# A nanobody against a helical face of a LysR regulator

How does a binder cover exposed hydrocarbon without stranding the charges beside it? That is the problem on this mostly helical site, where leucines, valines and a methionine lie among acidic, basic and polar side chains. Our target is a LysR family transcriptional regulator from Acidaminococcus, possibly just one domain of it.

Target sequence: MEKDLVETFLTIAKVNNISEASRVLYVSQATVSYRLKQLERQVGAQLVLRQQGSRGTQLTPNGKRLLPLAQSWLSVNMAFENFQPQE

Starting nanobody: QVQLVESGGGLVQPGGSLRLSCAASGIHHVILLSGWYRQAPGKQRELVARSILAVSTKYADSVKGRFTISRDNDKSTVYLQMNSLKPEDTAVYYCNINYYDLPAKTPGTSWGQGTQVTVSS

Co-folded model of the target and the binder:
Amino acid sequence: MEKDLVETFLTIAKVNNISEASRVLYVSQATVSYRLKQLERQVGAQLVLRQQGSRGTQLTPNGKRLLPLAQSWLSVNMAFENFQPQE
Amino acid sequence: QVQLVESGGGLVQPGGSLRLSCAASGIHHVILLSGWYRQAPGKQRELVARSILAVSTKYADSVKGRFTISRDNDKSTVYLQMNSLKPEDTAVYYCNINYYDLPAKTPGTSWGQGTQVTVSS
């Protein structure tokens, strides 16, 4: 599980818009879409609904269930990255 | 910088309940760790409850079974449910979070200003 995939999913969930997520993350919309598709492939489920009448992006039921796991994953990942060995 | 706004404190009788809230400003962050601390007059600030979502939760021995920490991810809000309150719970309660800033890709830490809880007959 790559941090960029999780960050991208969490950003889409916060802003409900792929274009805005690309601006928040400083990457192209194509990169956002690619990362989302990679995460969906890894978890084996669609996480985000495409194209709705409100012009926003919504999570699927599986996307909503994944949210707390994705947040926890990022928390643990940051703990690994900031590990302070002691001698 | 994420700013925290605490609410829900006040005056309550022994045996009563209060629910403290801590709302984090902005939407471009993820709460990594959340906790509640308290400080009574003349005493050092002490941990009340601390939570890493889905990993661990720790409570001070004096509040176990009476207090529950929780959060609402949709509202970026952390809660402390305080039941069976005692006069010794009287203190200023502080919210603390560690968060991840999504645009900057860096961790951060914020403290609330504190909310007074007073338990007296």
């Amino acid at each position: 599980m790559e941090k960029d995939l999780v960050e991208t999913f969490l950003t889409i969930a916060k802003v409900n818009n792929i274009s805005e997520a690309s601006r928040v993350l400083y990457v192209s919309q194509a990169t956002v879409s690619y990362r989302l598709k990679q995460l969906e492939r890894q978890v084996g489920a669609q996480l985000v609904l495409r194209q709705q009448g409100s012009r926003g992006t919504q999570l699927t039921p599986n996307g909503k269930r994944l949210l707390p796991l994705a947040q926890s994953w990022l928390s643990v990942n940051m703990a690994f990255e900031n590990f302070q060995p002691q001698e | 910088q994420v700013q925290l706004v605490e609410s829900g404190g006040g005056l309550v009788q022994p045996g009563g309940s209060l629910r403290l809230s801590c709302a984090a400003s902005g939407i471009h962050h993820v709460i990594l760790l959340s906790g509640w601390y308290r400080q009574a007059p003349g005493k050092q600030r002490e941990l009340v409850a601390r939570s890493i979502l889905a990993v661990s939760t720790k409570y001070a021995d004096s509040v176990k079974g009476r207090f529950t920490i929780s959060r609402d991810n949709d509202k970026s809000t952390v809660y402390l449910q305080m039941n069976s309150l005692k006069p010794e719970d009287t203190a200023v309660y502080y919210c603390n979070i560690n968060y991840y800033d999504l645009p900057a890709k860096t961790p951060g830490t914020s403290w609330g200003q504190g909310t007074q809880v007073t338990v007296s007959s």

Every structure and effect here comes from prediction, and real binding may differ. Numbering runs sequentially along each chain, without an antibody scheme. Mutations always belong to the nanobody, and we make each mutant from the best design so far, the incumbent.

## The CDR loops across the helices

We begin with V30L/L102G, and binding is expected to fall sharply relative to the starting design. In CDR1, V30 rests against the target's L10, Q71 and L74, while L102 in CDR3 lies on the target's T11. The mutant has no reliable pose, so we cannot read its new contacts. Leucine may crowd the first site, or glycine may empty the second and loosen the loop.

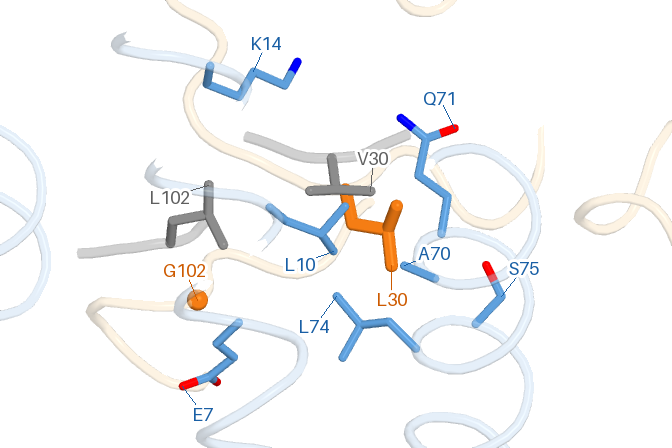
V30L/L102G laid onto the earlier pose, with old side chains gray, new ones orange, and target residues, including L10, Q71 and L74, blue. These views use one predicted model apiece and draw its polar contacts as dashes; the text counts only contacts that most of the models share.

I27M/L53V leaves the nanobody an equally good binder, by prediction. I27 in CDR1 only grazes the target's K14 and V15, and methionine finds no lasting contact. In CDR2, valine keeps the backbone hydrogen bond to the target's S72 and adds contact with its Q71. Elsewhere, the binder's N73 loses its hydrogen bond to that glutamine, and its K105 loses a salt bridge to the target's D4. Gains and losses may cancel, and we keep the starting design.

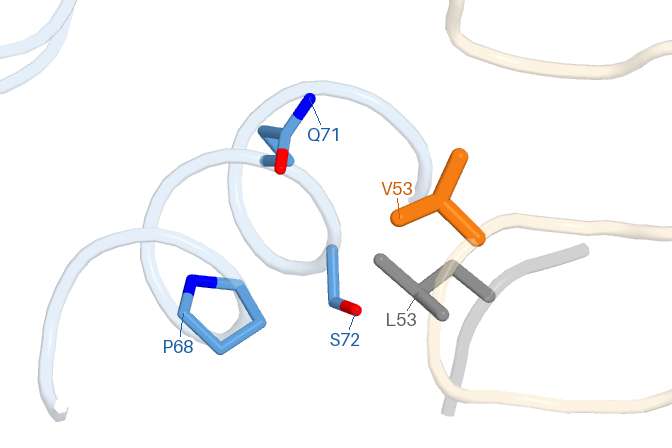
L53V with target residues P68, Q71 and S72.

H29Y/L32R seems to diminish predicted affinity greatly, leaving no dependable pose. Both positions are in CDR1. H29 bonds through its backbone to the target's K14, while L32 covers the target's L74, S75 and M78 and makes a backbone hydrogen bond to that serine. Arginine would put a charge on a largely greasy surface, a plausible cost, though tyrosine may contribute.

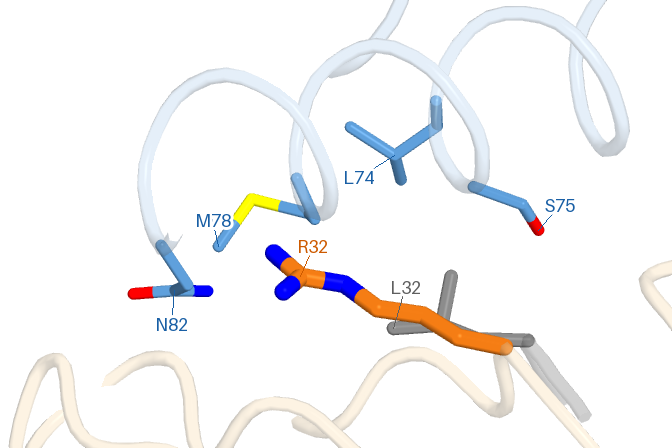
L32R laid onto the earlier pose, near target L74, S75 and M78.

The nanobody with H29F/K105R is predicted to outbind the incumbent. Phenylalanine preserves the backbone bond to the target's K14. In CDR3, arginine keeps lysine's salt bridges to the target's D4 and E7 and also lies against that glutamate, while the binder's framework R71 gains a hydrogen bond to the target's Q71. A broad, flat guanidinium group may suit the paired acids, but we cannot divide the credit. We carry both mutations forward.

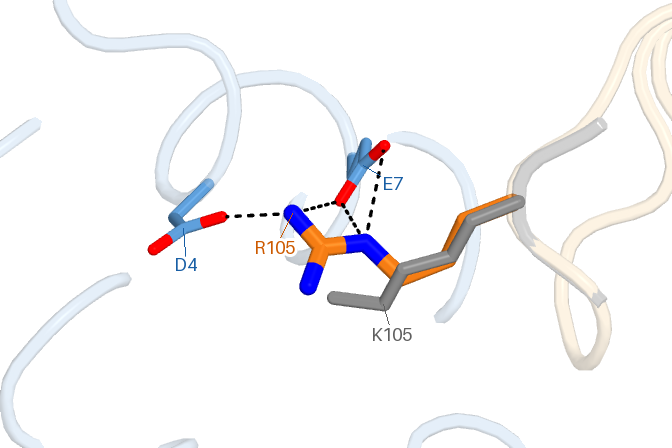
K105R with target residues D4 and E7.

With P103S/P107Q/G108Y, all in CDR3, binding is expected to stay level. Serine trades proline's contact with the target's V24 for a light brush against V24 and Y26. Glutamine takes over the contact with the target's M78, and position 108 has no steady partner before or after. The binder's R71 also loses its new hydrogen bond. These changes appear tolerable together, but the incumbent stays.

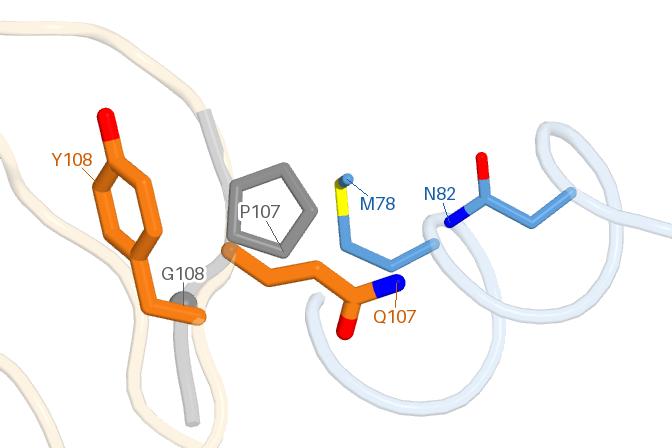
P107Q/G108Y near target M78 and N82.

## The hydrophobic patch and its charged rim

L32I/Y100D makes a much weaker predicted binder, with no trustworthy pose. Y100 in CDR3 reaches across two kinds of surface: it hydrogen bonds to the target's K3 and E7 and lies against these and the target's L74 and M78. Aspartate would remove the ring and bring a negative charge near that glutamate. Isoleucine, branching closer to the backbone, may also fit less well than L32.

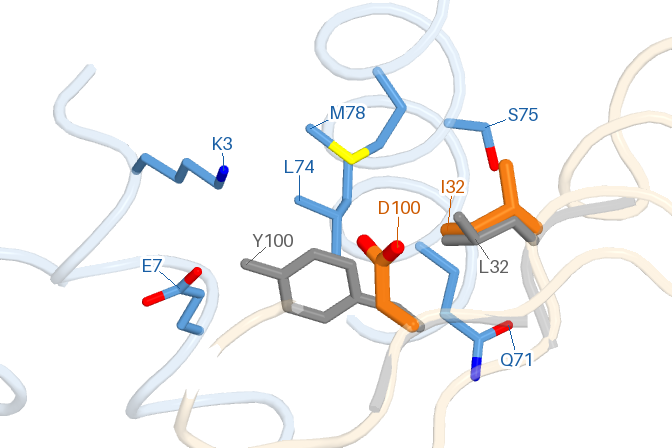
L32I/Y100D laid onto the earlier pose, near target E7, L74 and M78.

S56I/P103S appears to cut predicted affinity severely, and the pose becomes uncertain. S56 in CDR2 has no regular target contact. P103 touches the target's V24, yet we have just seen serine tolerated there in other company. The contacts do not explain this result.

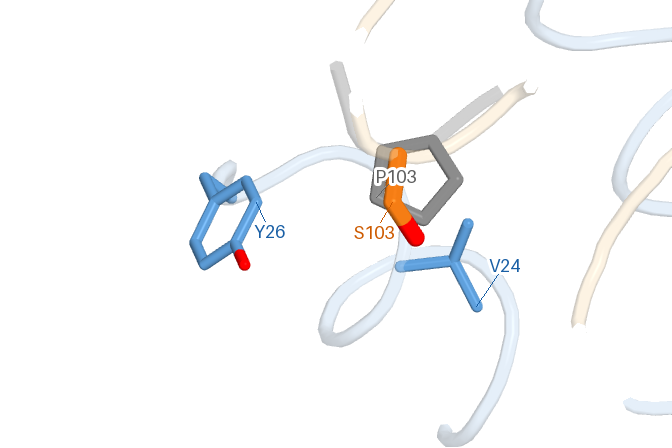
P103S near target V24 and Y26.

The H28W/A54F/Y100V mutant is predicted to underperform the incumbent by a wide margin, without a credible pose. H28 in CDR1 sits on the target's V24, and A54 in CDR2 skims its P68, L69 and S72. Larger rings might not fit at either place, while valine at 100 gives up both tyrosine's reach and its hydrogen bonds.

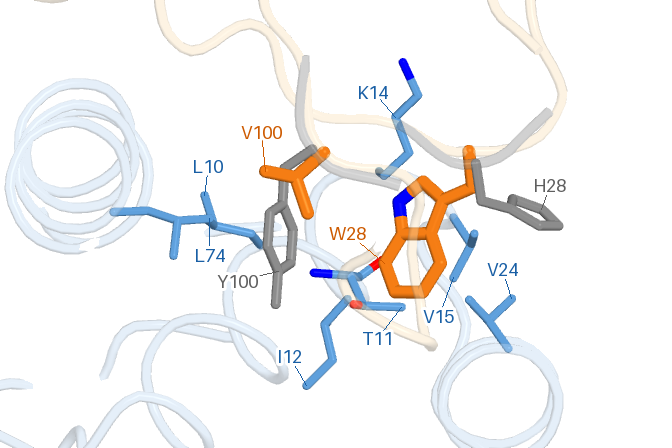
H28W/Y100V laid onto the earlier pose, near target K14, V24 and L74.

Once we introduce F29Y/L102D, binding is expected to drop steeply, and no clear pose emerges. Aspartate replaces the leucine lying on the target's T11 and may be repelled by the target's nearby E7. Position 29 bonds through its backbone, which tyrosine could also do. Still, both mutants carrying that tyrosine fare badly, so it remains a suspect.

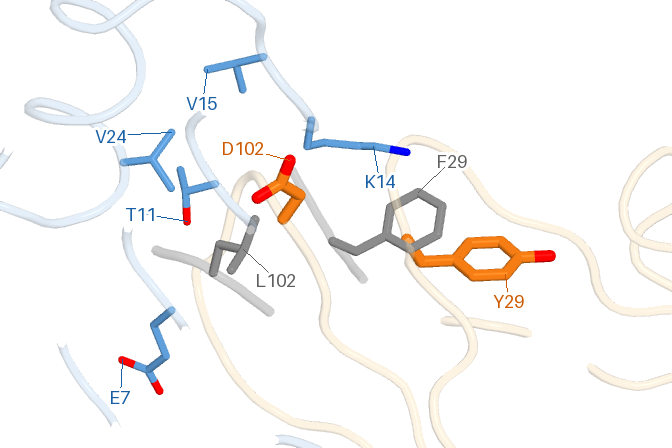
F29Y/L102D near target E7, T11 and K14.

V30M/Y100W/L102M leaves the nanobody a far weaker binder in the model, with its placement unresolved. In the incumbent, V30 touches the target's L10 and Q71, Y100 spans the patch and its rim, and L102 meets the target's T11. All three replacements are hydrophobic, which suggests that shape, or tyrosine's hydroxyl, matters beyond greasiness alone.

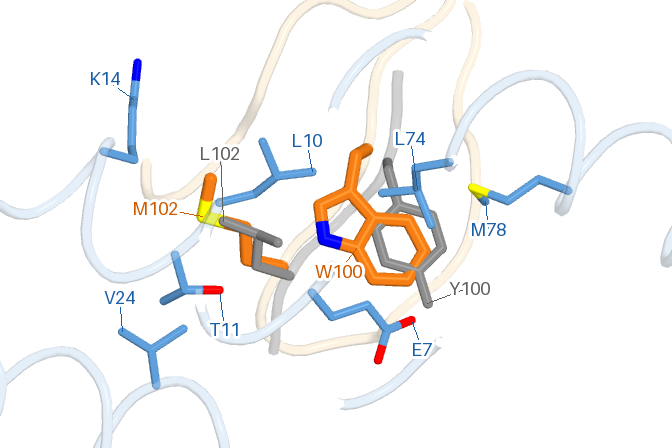
Y100W/L102M near target E7, T11, L74 and M78.

## The acidic pair and its neighbors

V55T/Y100F/R105M seems to lower predicted affinity drastically, and we get no reliable pose. Threonine adds polarity where V55 in CDR2 touches the target's S72. Phenylalanine lacks the hydroxyl that can bond to the target's K3 and E7, and methionine cannot form salt bridges to its D4 and E7. Removing two partners of the same glutamate is a likely cost.

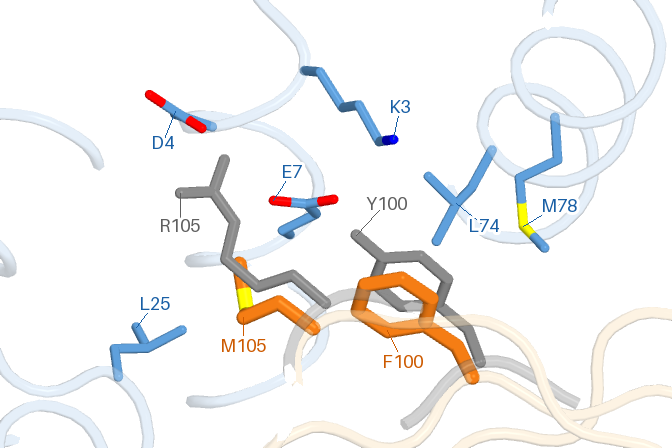
Y100F/R105M near target K3, D4 and E7.

The nanobody with V55A/R105F is predicted to trail the incumbent badly, again without a settled pose. Alanine offers less surface to the target's S72, and phenylalanine offers no charge to its D4 and E7. Y100 is intact this time, so the tyrosine alone does not appear sufficient.

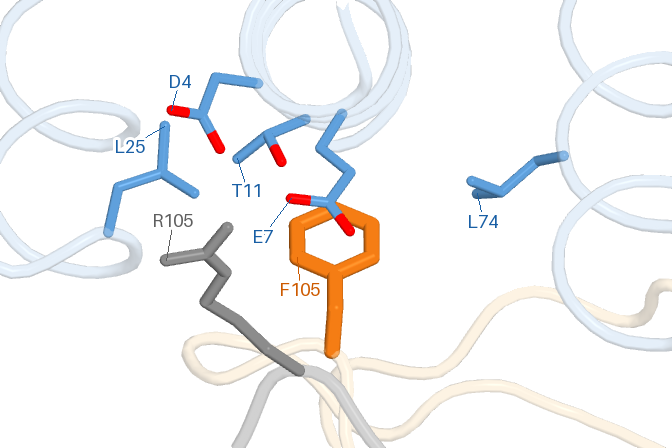
R105F near target D4, E7 and L25.

With Y100I/P107W, binding is expected to decrease greatly, and the model cannot place the nanobody with confidence. Both original residues touch the target's M78. Isoleucine cannot reproduce tyrosine's hydrogen bonds, and tryptophan may be too bulky for a position that has accepted proline and glutamine.

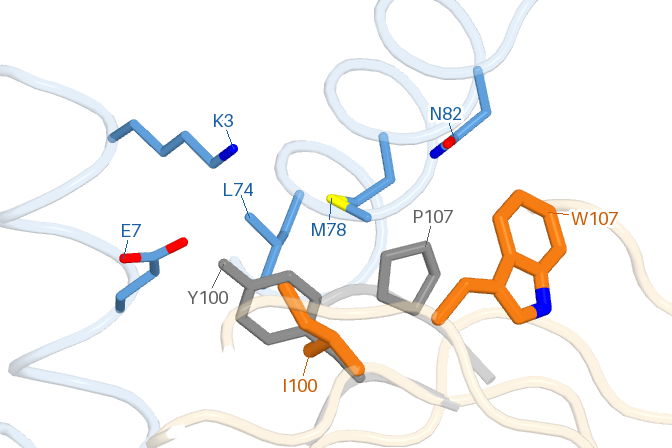
Y100I/P107W near target E7, M78 and N82.

## The helix from Q71 to N82 of the target

L32F/Y100W yields a much weaker predicted binder with no convincing pose. L32 and Y100 share the target's L74 and M78, so enlarging both may overcrowd that surface. Crowding could also disturb the backbone bond from position 32 to the target's S75.

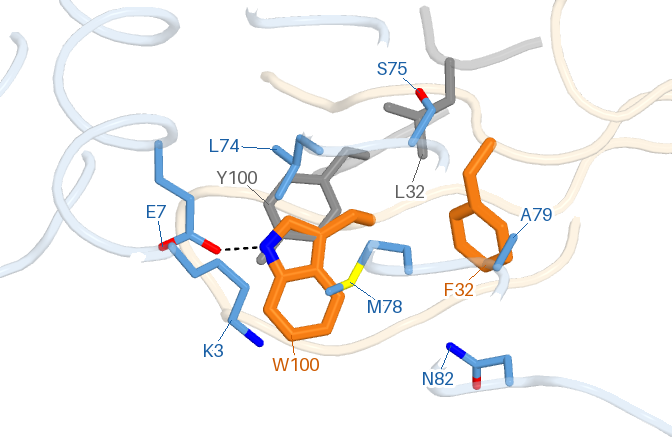
L32F/Y100W near target L74, S75 and M78.

L53T/A104R/P107Q seems to enhance predicted affinity. Threonine rests on the target's S72, where leucine made a backbone bond while touching the target's P68. Position 104 in CDR3 has no steady contact either way. Q107 keeps the contact with the target's M78 and adds a hydrogen bond to its N82, pairing amide with amide. That bond is absent from the earlier mutant with P107Q, so context seems to matter.

The rest of the interface shifts too. The binder's V30 exchanges the target's Q71 for L74, its N73 settles against that Q71, and its L102 reaches the target's K14. Meanwhile its R71 and Y100 lose hydrogen bonds to the target's Q71 and K3, respectively. No single mutation can claim the gain, and all three enter the incumbent.

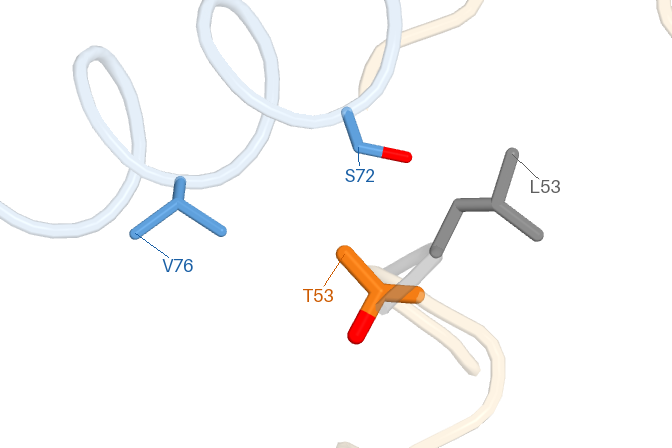
L53T near target S72 and V76, with the old binder laid onto the new pose.

The L32A/I52V/Y100L mutant is predicted to fall far short of this incumbent and has no secure pose. All three side chains shrink, including I52 in CDR2, which leans on the target's S75. We would expect poorer coverage of the target's L74, S75 and M78, along with loss of tyrosine's hydrogen bond to its E7.

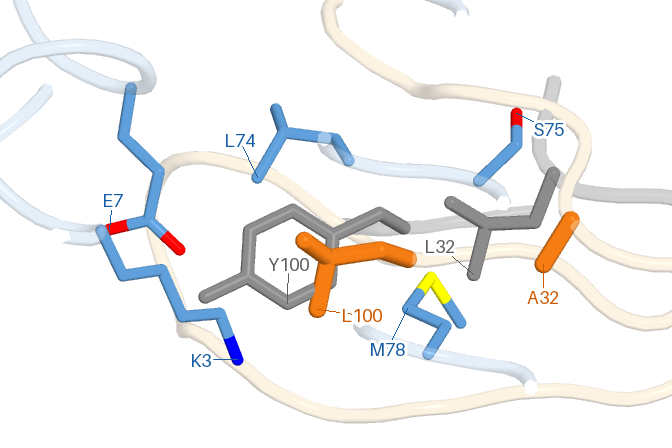
L32A/Y100L near target E7, L74, S75 and M78.

## The two flanks of the site

Once Y100F/R105E is in place, binding is expected to weaken sharply, with no dependable pose. Glutamate would face the target's D4 and E7, turning attraction into repulsion, while phenylalanine drops the hydrogen bond to that same E7. Any help from the target's nearby R35 seems insufficient.

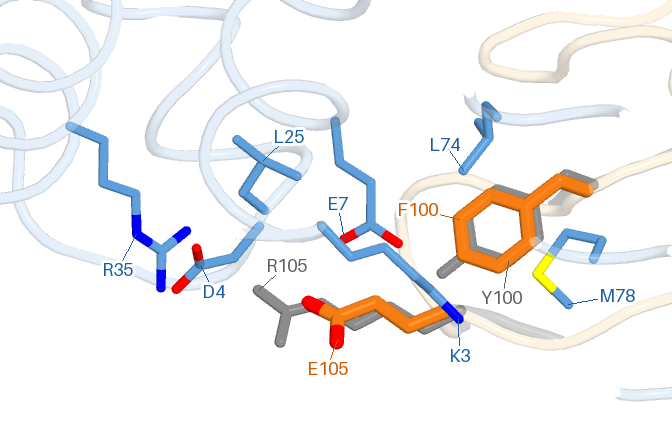
Y100F/R105E near target D4, E7 and R35.

V30Q/L32Q/I52Y leaves a far poorer predicted binder whose pose is undetermined. V30 and L32 both cover the target's L74, and glutamines would bring polar amides onto that hydrocarbon. Tyrosine may also be too large where I52 meets the target's S75.

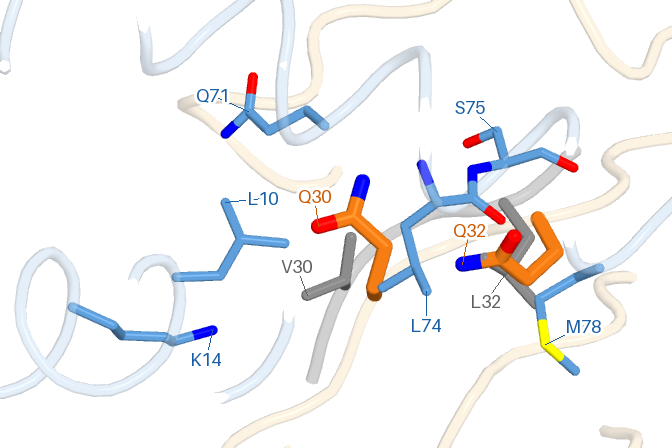
V30Q/L32Q near target L74, S75 and M78.

H28L/S56I appears to raise predicted affinity, and we keep both mutations. Histidine touches the target's V24, whereas leucine reaches both V15 and V24, a natural match between aliphatic side chains. Position 56 still has no steady contact. This makes leucine the likelier contributor, although it is never tested alone. S56I also appears in the much weaker mutant with P103S, so its effect may depend on its surroundings.

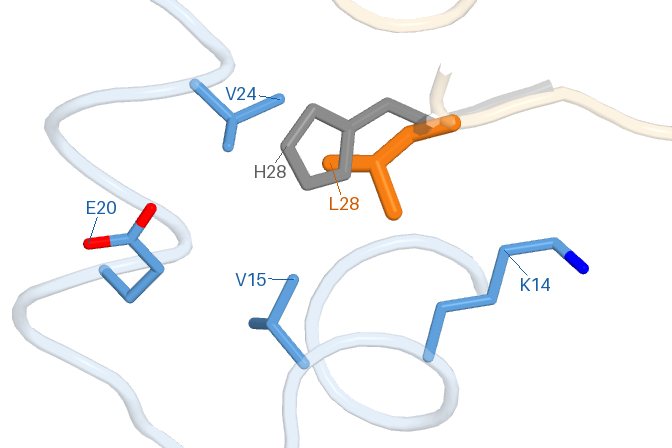
H28L near target V15 and V24.

## The interface as a whole

The best design carries H28L/H29F/L53T/S56I/A104R/K105R/P107Q. It is predicted to bind far better than the starting nanobody, though the modelled interface is only moderately confident.

Final nanobody: QVQLVESGGGLVQPGGSLRLSCAASGILFVILLSGWYRQAPGKQRELVARSITAVITKYADSVKGRFTISRDNDKSTVYLQMNSLKPEDTAVYYCNINYYDLPRRTQGTSWGQGTQVTVSS

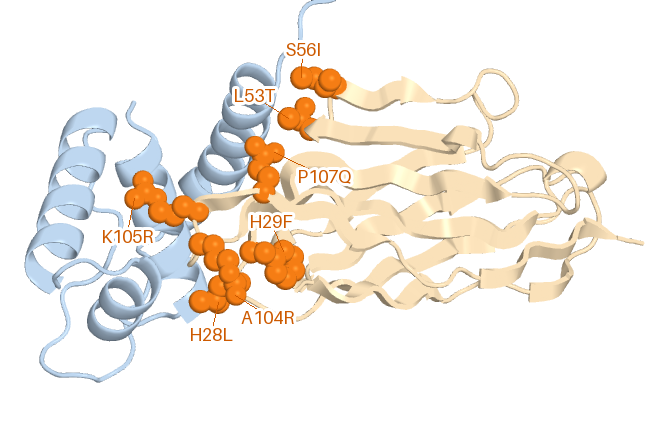
The final complex, with the target pale blue, the binder pale orange, and side chains that differ from the start as orange spheres.

So what does this target want? Every mutant changes several positions, so our answers are inferences. The predictions favor covering the target's L74 and M78 with the binder's V30, L32 and Y100, with the tyrosine also bonding to the target's E7. Every mutant that replaces any of these three is predicted to bind far worse. Alongside them, the binder's I52 rests on the target's S75, which also takes backbone hydrogen bonds from binder positions 31 and 32.

Around that center, the predictions favor a positive charge at binder position 105, arginine in the best design, facing the target's D4 and E7. They favor leucine at 28 against the target's V15 and V24, and keeping leucine at 102 by its K14, which also takes a backbone bond from the binder's F29. The polar edges suit threonine at 53 on the target's S72, asparagine at 73 on its Q71, and glutamine at 107 by its N82. The predictions argue against resizing the central hydrophobic residues, putting polar or charged groups on the target's hydrocarbon patch, and leaving its acidic pair without a positive partner.